# Side-chain replacements in an antibody Fv against L-rhamnose mutarotase

The target was L-rhamnose mutarotase from Streptomycetaceae.

Target sequence: MRVALHTKVRADRVAEYEAAHREVPEELTAAIRAAGVTEWTIWRSGTDLFHLLDVADYPAMIAELEKLPVNTAWQARMAGLLDVAHDYSADGADASLPVVWEL

Starting Fv, numbered sequentially along each chain: VH: QVQLVESGGGVVQPGRSLRLSCAASGFDVSENIMHWVRQAPGKGLEWVAVINPGGDETYSVDSVKGRFTISRDNSKNTLFLQMNSLRAEDTAVYYCAKELFFLINGGRLTVWGQGTTVTVSS VL: QSVLTQPPSVSAAPGQKVTISCSGSSSVSSSASVSWYQQLPGTAPKLLIYDNKWRYSGIPDRFSGSKSGTSTTLGITGLQTGDEADYYCGTKLPGNPVIVFGGGTKLTVL

Folding the sequences together gives this model.
Amino acid sequence: MRVALHTKVRADRVAEYEAAHREVPEELTAAIRAAGVTEWTIWRSGTDLFHLLDVADYPAMIAELEKLPVNTAWQARMAGLLDVAHDYSADGADASLPVVWEL
Amino acid sequence: QVQLVESGGGVVQPGRSLRLSCAASGFDVSENIMHWVRQAPGKGLEWVAVINPGGDETYSVDSVKGRFTISRDNSKNTLFLQMNSLRAEDTAVYYCAKELFFLINGGRLTVWGQGTTVTVSS
Amino acid sequence: QSVLTQPPSVSAAPGQKVTISCSGSSSVSSSASVSWYQQLPGTAPKLLIYDNKWRYSGIPDRFSGSKSGTSTTLGITGLQTGDEADYYCGTKLPGNPVIVFGGGTKLTVL
């Protein structure tokens, strides 16, 4: 299945966010593949981040990764970089993106 | 085996203080977003406070600001709620909870303790 | 001035379907990544549904979540007497990490 997400990086953390993703731990990427993810791309426009995941079962991936210390540490690091308090409704956006059309 | 166990509840007079503890097992409180949620007798759930994984960044509901402090001791893998200047309206069961943070900060509380009861009465 | 509004109670017979609505005020409902919790009598809440529609690990598929416009809905099919509980929706407030819960819905299985 494909899952599309919209997240935001803190304006003063863009460079740090990109630097962190140049050095994603190999243990984490191996765990992501083992959880059924075949593709994961993140695009950035300003502070906006757009994700596209191709994953066998998104809730199952979440359940597998949430148990792993390497993922927990990574998500804790991301919580410091992402604008987790941003009100997507003010921008007319939703963090979880619905499909509008599919070829 | 992920588990949270609250303790430190009891009966106290108004104006007194109480410290709640939440012992975690199966994960590190230092790497997780942790919450306190309370439920007054016969009432619904009310969020109380949160502490982020990376530092001293904390938030609380307005009704307890200046009176309640959320904290943790990472060496003991334990979350705390220091409750000062207690009032009758603070009477509730207090739960600690672990948030699932994965990309989206949705407030998804995946693991809850059994709760500890605080009664504030004269 | 409830931020999340739920009906106070719902009821249905065993084997039937019930839905529970969760409507946000204009400040929260359109951004809502809504979670649903079940609280059985005398127990702590348990997460059922997250991000409007995803079942948490171990939750039976007769529980479902959906979002339509500004309203989020919990659906329960094949009702069992063990489903008799209080049900809460919850979300983060915009602009800060505050969580808000609906007032709760008591489900009675008759």

All structures and changes in binding were computed, not measured.

## Step 1: light-chain S31D

The replacement S31D put an acid in light-chain CDR-L1, where the serine had rested against target S89. Predicted affinity was essentially unchanged, and the starting design remained the current lead. The aspartate found no stable partner, suggesting that the serine's contact contributed little.

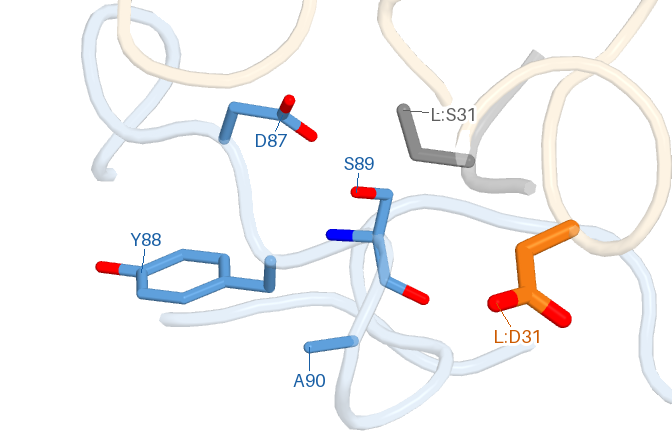
Light-chain S31D near target D87, Y88 and S89, with the old side chain gray, the new one orange and target residues blue. In every panel, a dashed line is a polar contact in that particular model; the text goes by what most predictions agree on, which may be fewer bonds.

## Step 2: light-chain P94S

Light-chain P94, lying against target D87 from CDR-L3, was changed to serine. The predicted effect was neutral, so proline stayed. Serine added a hydrogen bond to D87, which may only have repaid the cost of displacing water.

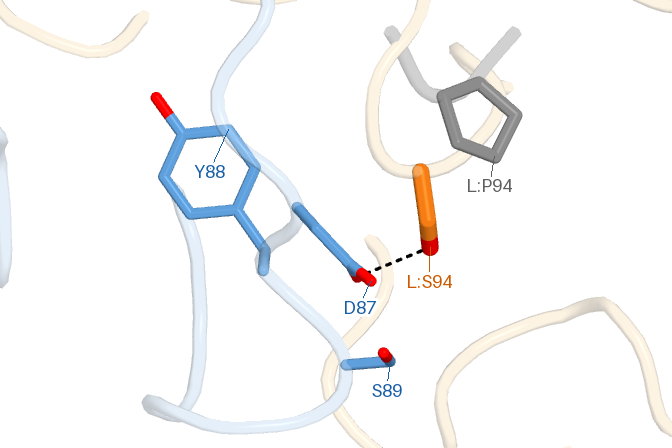
Light-chain P94S beside target D87, Y88 and S89.

## Step 3: light-chain R55L

In CDR-L2, leucine replaced light-chain R55, which only grazed target P59. By the model, the variant was about as likely to bind, and it was set aside. Leucine was equally peripheral, and a new hydrogen bond from light-chain S31 to the target S89 backbone brought no evident benefit.

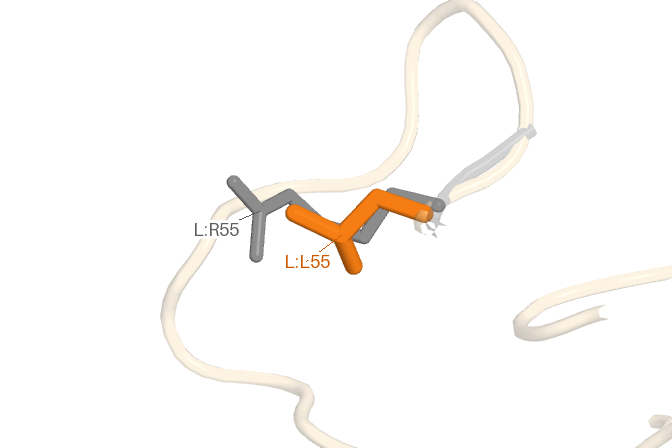
Light-chain R55L, with no target residue near enough to draw.

## Step 4: heavy-chain N105P

Heavy-chain N105 in CDR-H3 sat against target V84 and was exchanged for proline. This was expected to enhance affinity, and the variant became the current lead. Proline met the same valine. Its nonpolar ring probably suited that neighbor better than an amide did, and may also have stiffened the loop.

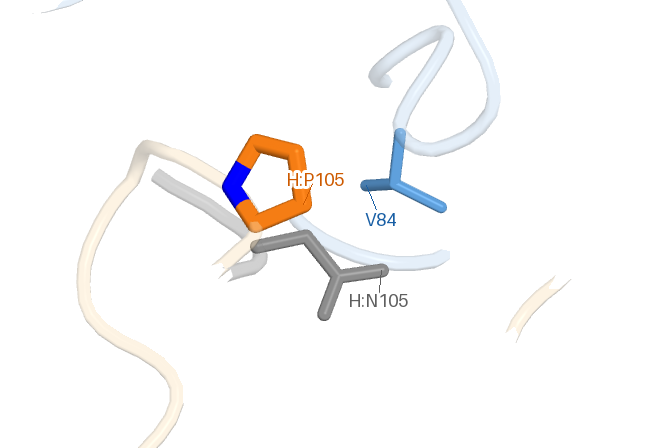
Heavy-chain N105P beside target V84.

## Step 5: light-chain P97L

Leucine was introduced at light-chain P97, a CDR-L3 residue without a consistent target contact. The predicted effect was positive, and the replacement was carried forward. Leucine only brushed target V84, but heavy-chain L103 and I104 gained contact with target L5, and heavy-chain P105 with target Y88. A salt bridge between light-chain K67 and target D94 was lost. The benefit may have come indirectly, through better seating of CDR-H3.

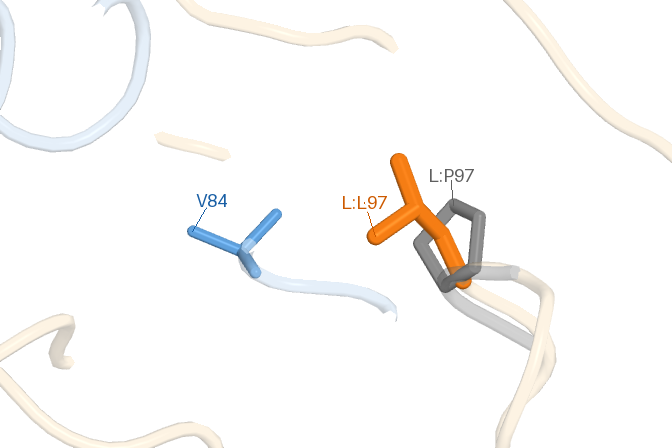
Light-chain P97L near target V84.

## Step 6: heavy-chain I104P

Proline took the place of heavy-chain I104, which nestled against target L5 and A95 from CDR-H3. The model made this variant far less likely to bind, and isoleucine was retained. Proline still reached both residues, but neighboring heavy-chain L103 lost target L5, W40 and H51 while gaining T7. The ring probably distorted the loop, at a cost that new contacts elsewhere did not offset.

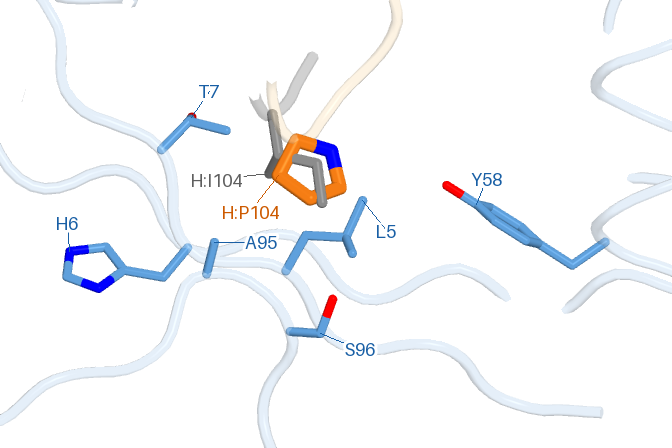
Heavy-chain I104P among target L5, H6, T7 and A95.

## Step 7: light-chain S33L

Light-chain S33 in CDR-L1, which had no regular partner on the target, became leucine. Affinity was expected to improve, and the replacement joined the current lead. Leucine lightly touched target A95 and S96, while heavy-chain L103 lost target L5 and light-chain Y50 lost target I62. These contacts did not readily explain the gain.

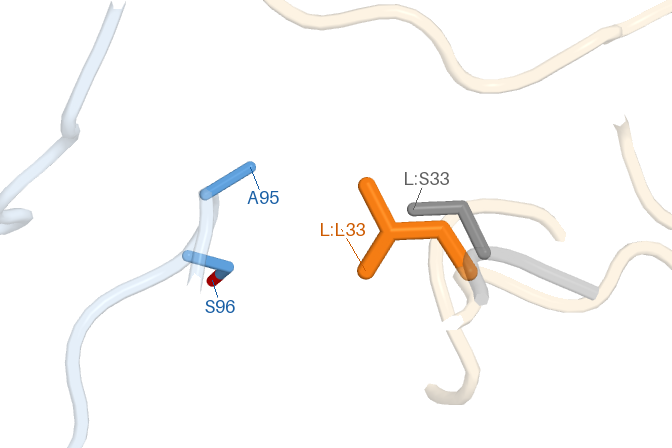
Light-chain S33L near target A95 and S96.

## Step 8: light-chain I99N

Asparagine replaced light-chain I99, a CDR-L3 residue that did not reliably reach the target. The predicted effect was negligible, and the current lead stood. Asparagine also made no lasting contact, which probably explained the tolerance.

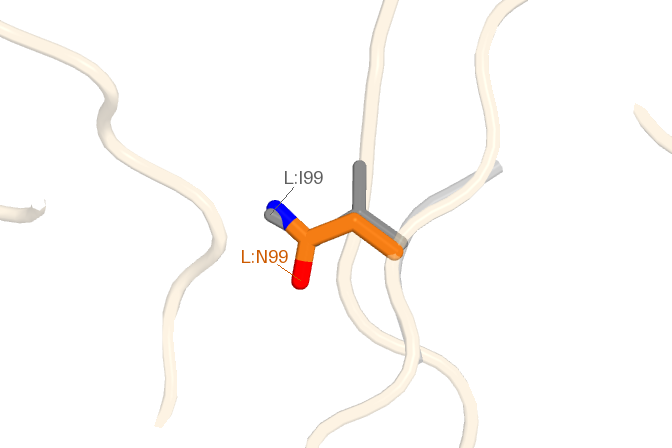
Light-chain I99N, with no target residue within drawing range.

## Step 9: heavy-chain I104K

Heavy-chain I104, the partner of target L5 and A95, was changed to lysine. This was expected to reduce affinity sharply and was not adopted. Lysine left both partners, instead meeting target Y88 and hydrogen-bonding to the target H6 backbone. Light-chain S31 lost its hydrogen bond to target D94. Although other contacts formed, placing a charge in a nonpolar site was probably too costly.

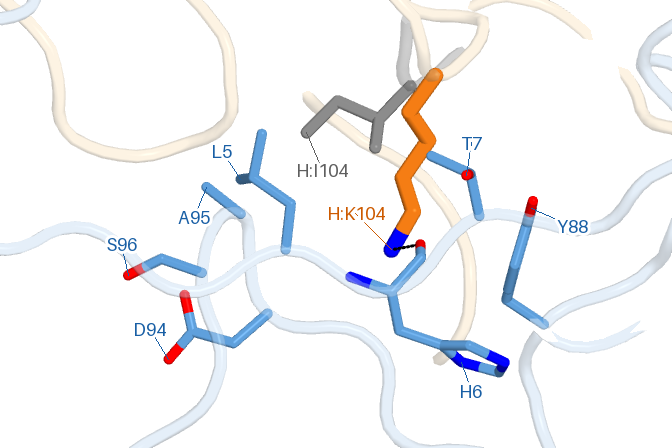
Heavy-chain I104K among target L5, H6, Y88 and A95.

## Step 10: light-chain W54V

In CDR-L2, light-chain W54 covered target M1, Y58 and P59 before its replacement by valine. The predicted effect was strongly negative, so tryptophan stayed. Valine touched target P59 and A63, and the Fv shifted on the target. Heavy-chain K98 lost its salt bridge to target E66, while heavy-chain F102 and L103 lost target W40 and H51, respectively. The broad indole ring seemed to help position the whole binder.

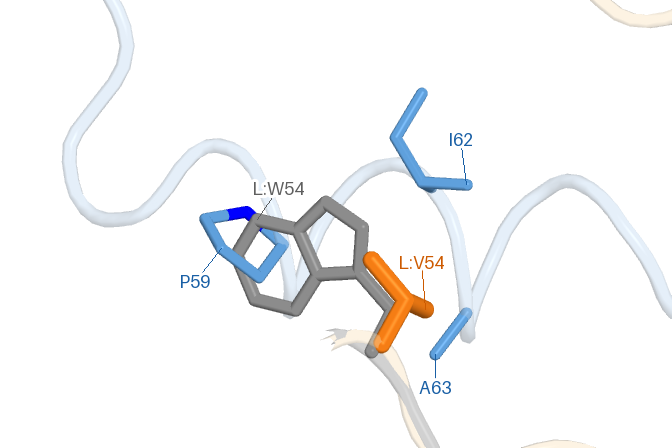
Light-chain W54V near target P59, I62 and A63, with the old binder superposed on the new pose.

## Step 11: heavy-chain I104S

Serine was substituted for heavy-chain I104, in its site against target L5 and A95. By the model, binding became much less likely, and the variant was dropped. Serine merely skimmed target T7, and light-chain S31 lost hydrogen bonds to target D94 and the A93 backbone. Together with proline and lysine, this suggested a need for nonpolar bulk without proline's backbone constraint.

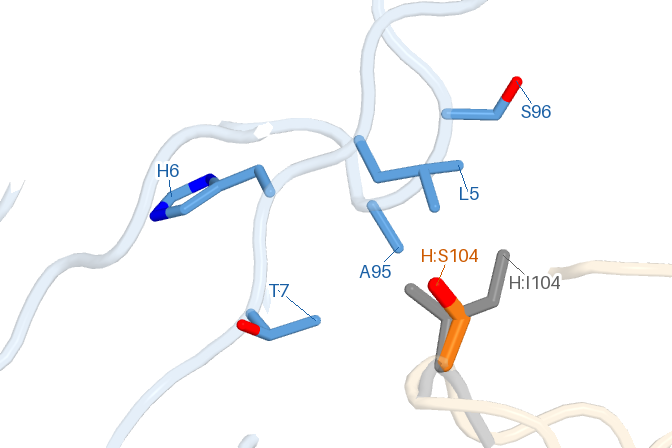
Heavy-chain I104S among target L5, T7 and A95.

## Step 12: heavy-chain I33F

Heavy-chain I33 in CDR-H1, lacking any persistent target contact, was enlarged to phenylalanine. The variant was more likely to bind, by the model, and became the current lead. The ring reached target A79, and heavy-chain E31, P53 and L103 gained contacts with target A76, A79 and Q75, respectively. It plausibly filled a gap beside this helix.

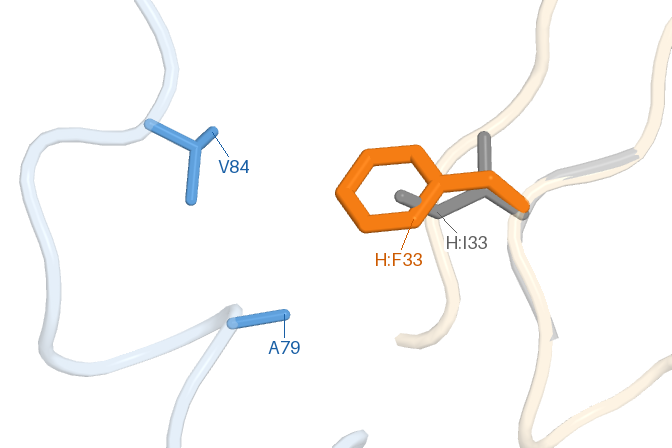
Heavy-chain I33F near target A79 and V84.

## Step 13: light-chain L97P

Light-chain L97, by then settled against target V84 and A85, was returned to proline. Little change in affinity was expected, and leucine remained. Proline kept only a glancing contact with A85. Leucine's earlier advantage therefore appeared to depend on the surrounding sequence, which had since changed.

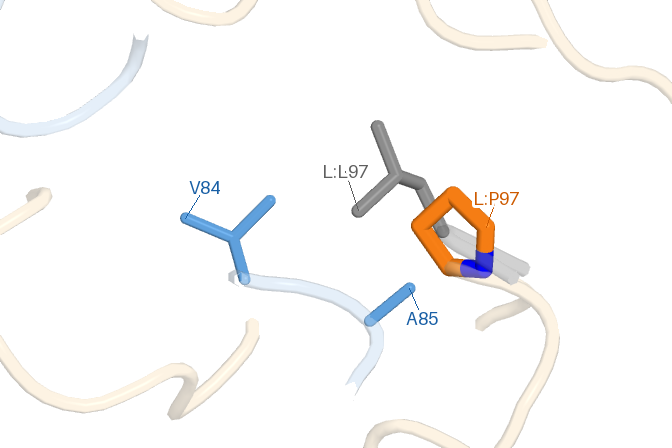
Light-chain L97P near target V84 and A85.

## Step 14: light-chain G95R

Arginine replaced light-chain G95 in CDR-L3, whose backbone was hydrogen-bonded to that of target A85. The predicted effect was neutral, and glycine was kept. A salt bridge to target D87 appeared in place of the backbone bond, apparently an even trade.

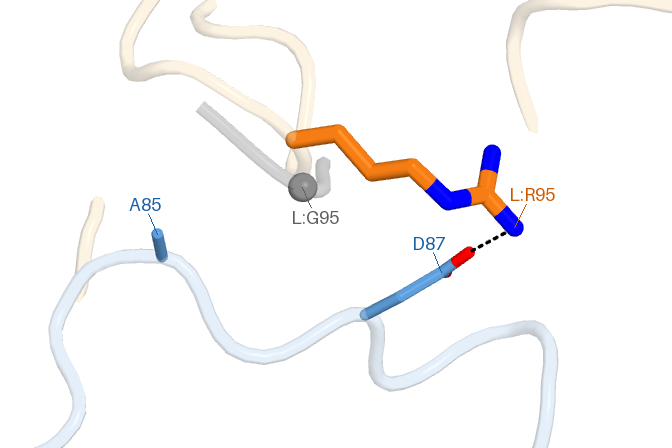
Light-chain G95R beside target A85 and D87.

## Step 15: light-chain N96S

Light-chain N96, in marginal contact with target A85 from CDR-L3, was shortened to serine. Modelled affinity held level, leaving the current lead in place. Serine formed a main-chain hydrogen bond with the A85 backbone, but extra polar bonding here seemed to add little.

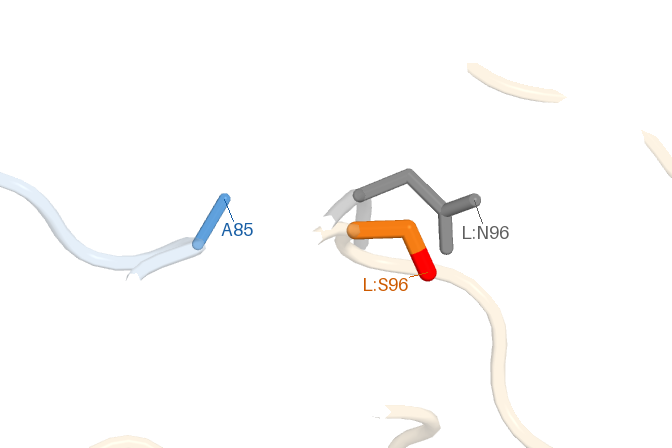
Light-chain N96S near target A85.

## Step 16: light-chain N96M

The same light-chain N96, at the fringe of target A85, was changed to methionine. The model rated binding about equally likely, and asparagine stayed. Methionine also only grazed A85, suggesting that side-chain identity mattered little here.

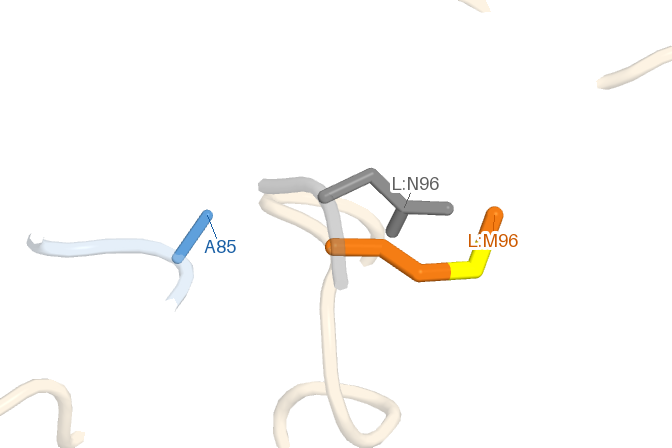
Light-chain N96M near target A85.

## Step 17: light-chain S31V

Valine replaced light-chain S31, which in the current lead lay against target D94. No appreciable effect was predicted, and serine was retained. Valine met target Y88, S89 and G92 instead. As with aspartate, the position seemed able to change its contacts without consequence.

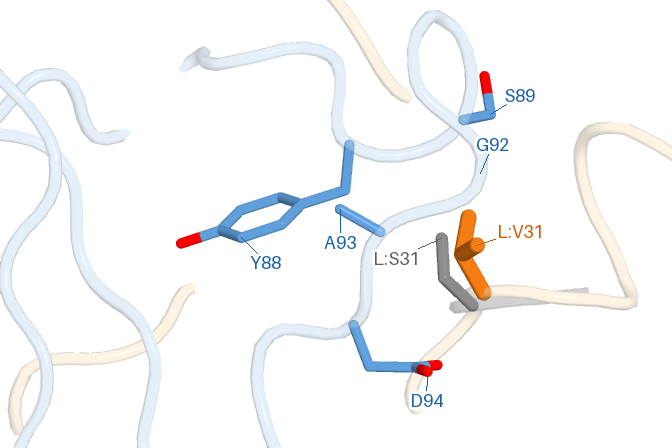
Light-chain S31V among target Y88, S89, G92 and D94.

## Heavy-chain I33F and N105P with light-chain S33L and P97L

The best design combined these four replacements and, by the model, was far more likely to bind than the starting Fv. Its interface was predicted with confidence.

Final sequence: VH: QVQLVESGGGVVQPGRSLRLSCAASGFDVSENFMHWVRQAPGKGLEWVAVINPGGDETYSVDSVKGRFTISRDNSKNTLFLQMNSLRAEDTAVYYCAKELFFLIPGGRLTVWGQGTTVTVSS VL: QSVLTQPPSVSAAPGQKVTISCSGSSSVSSSALVSWYQQLPGTAPKLLIYDNKWRYSGIPDRFSGSKSGTSTTLGITGLQTGDEADYYCGTKLPGNLVIVFGGGTKLTVL

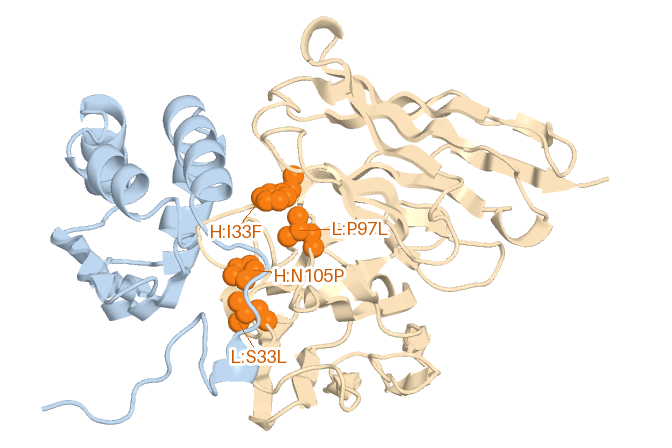
The final complex, with the target pale blue, the binder pale orange and side chains differing from the start as orange spheres.

The predictions favored a nonpolar CDR-H3 at the center of the interface. Heavy-chain L100, F101, F102 and L103 covered a target surface including W40, H51, I62, Q75 and V84, while heavy-chain K98 and light-chain Y56 made polar bonds to target E66. None of these was replaced, so their importance was inferred from contacts alone.

The clearest predicted preferences were for isoleucine at heavy-chain 104, against target L5 and A95, and a large aromatic at light-chain 54, against target Y58 and P59. The model also favored phenylalanine at heavy-chain 33, proline at heavy-chain 105, and leucine at light-chain 33 and, less consistently, 97.

The predictions argued against proline, lysine or serine at heavy-chain 104 and against shrinking light-chain W54 to valine. They gave no reward for new hydrogen bonds or a salt bridge at light-chain 94 to 96. Every predicted gain came from a larger or less polar side chain around the existing core.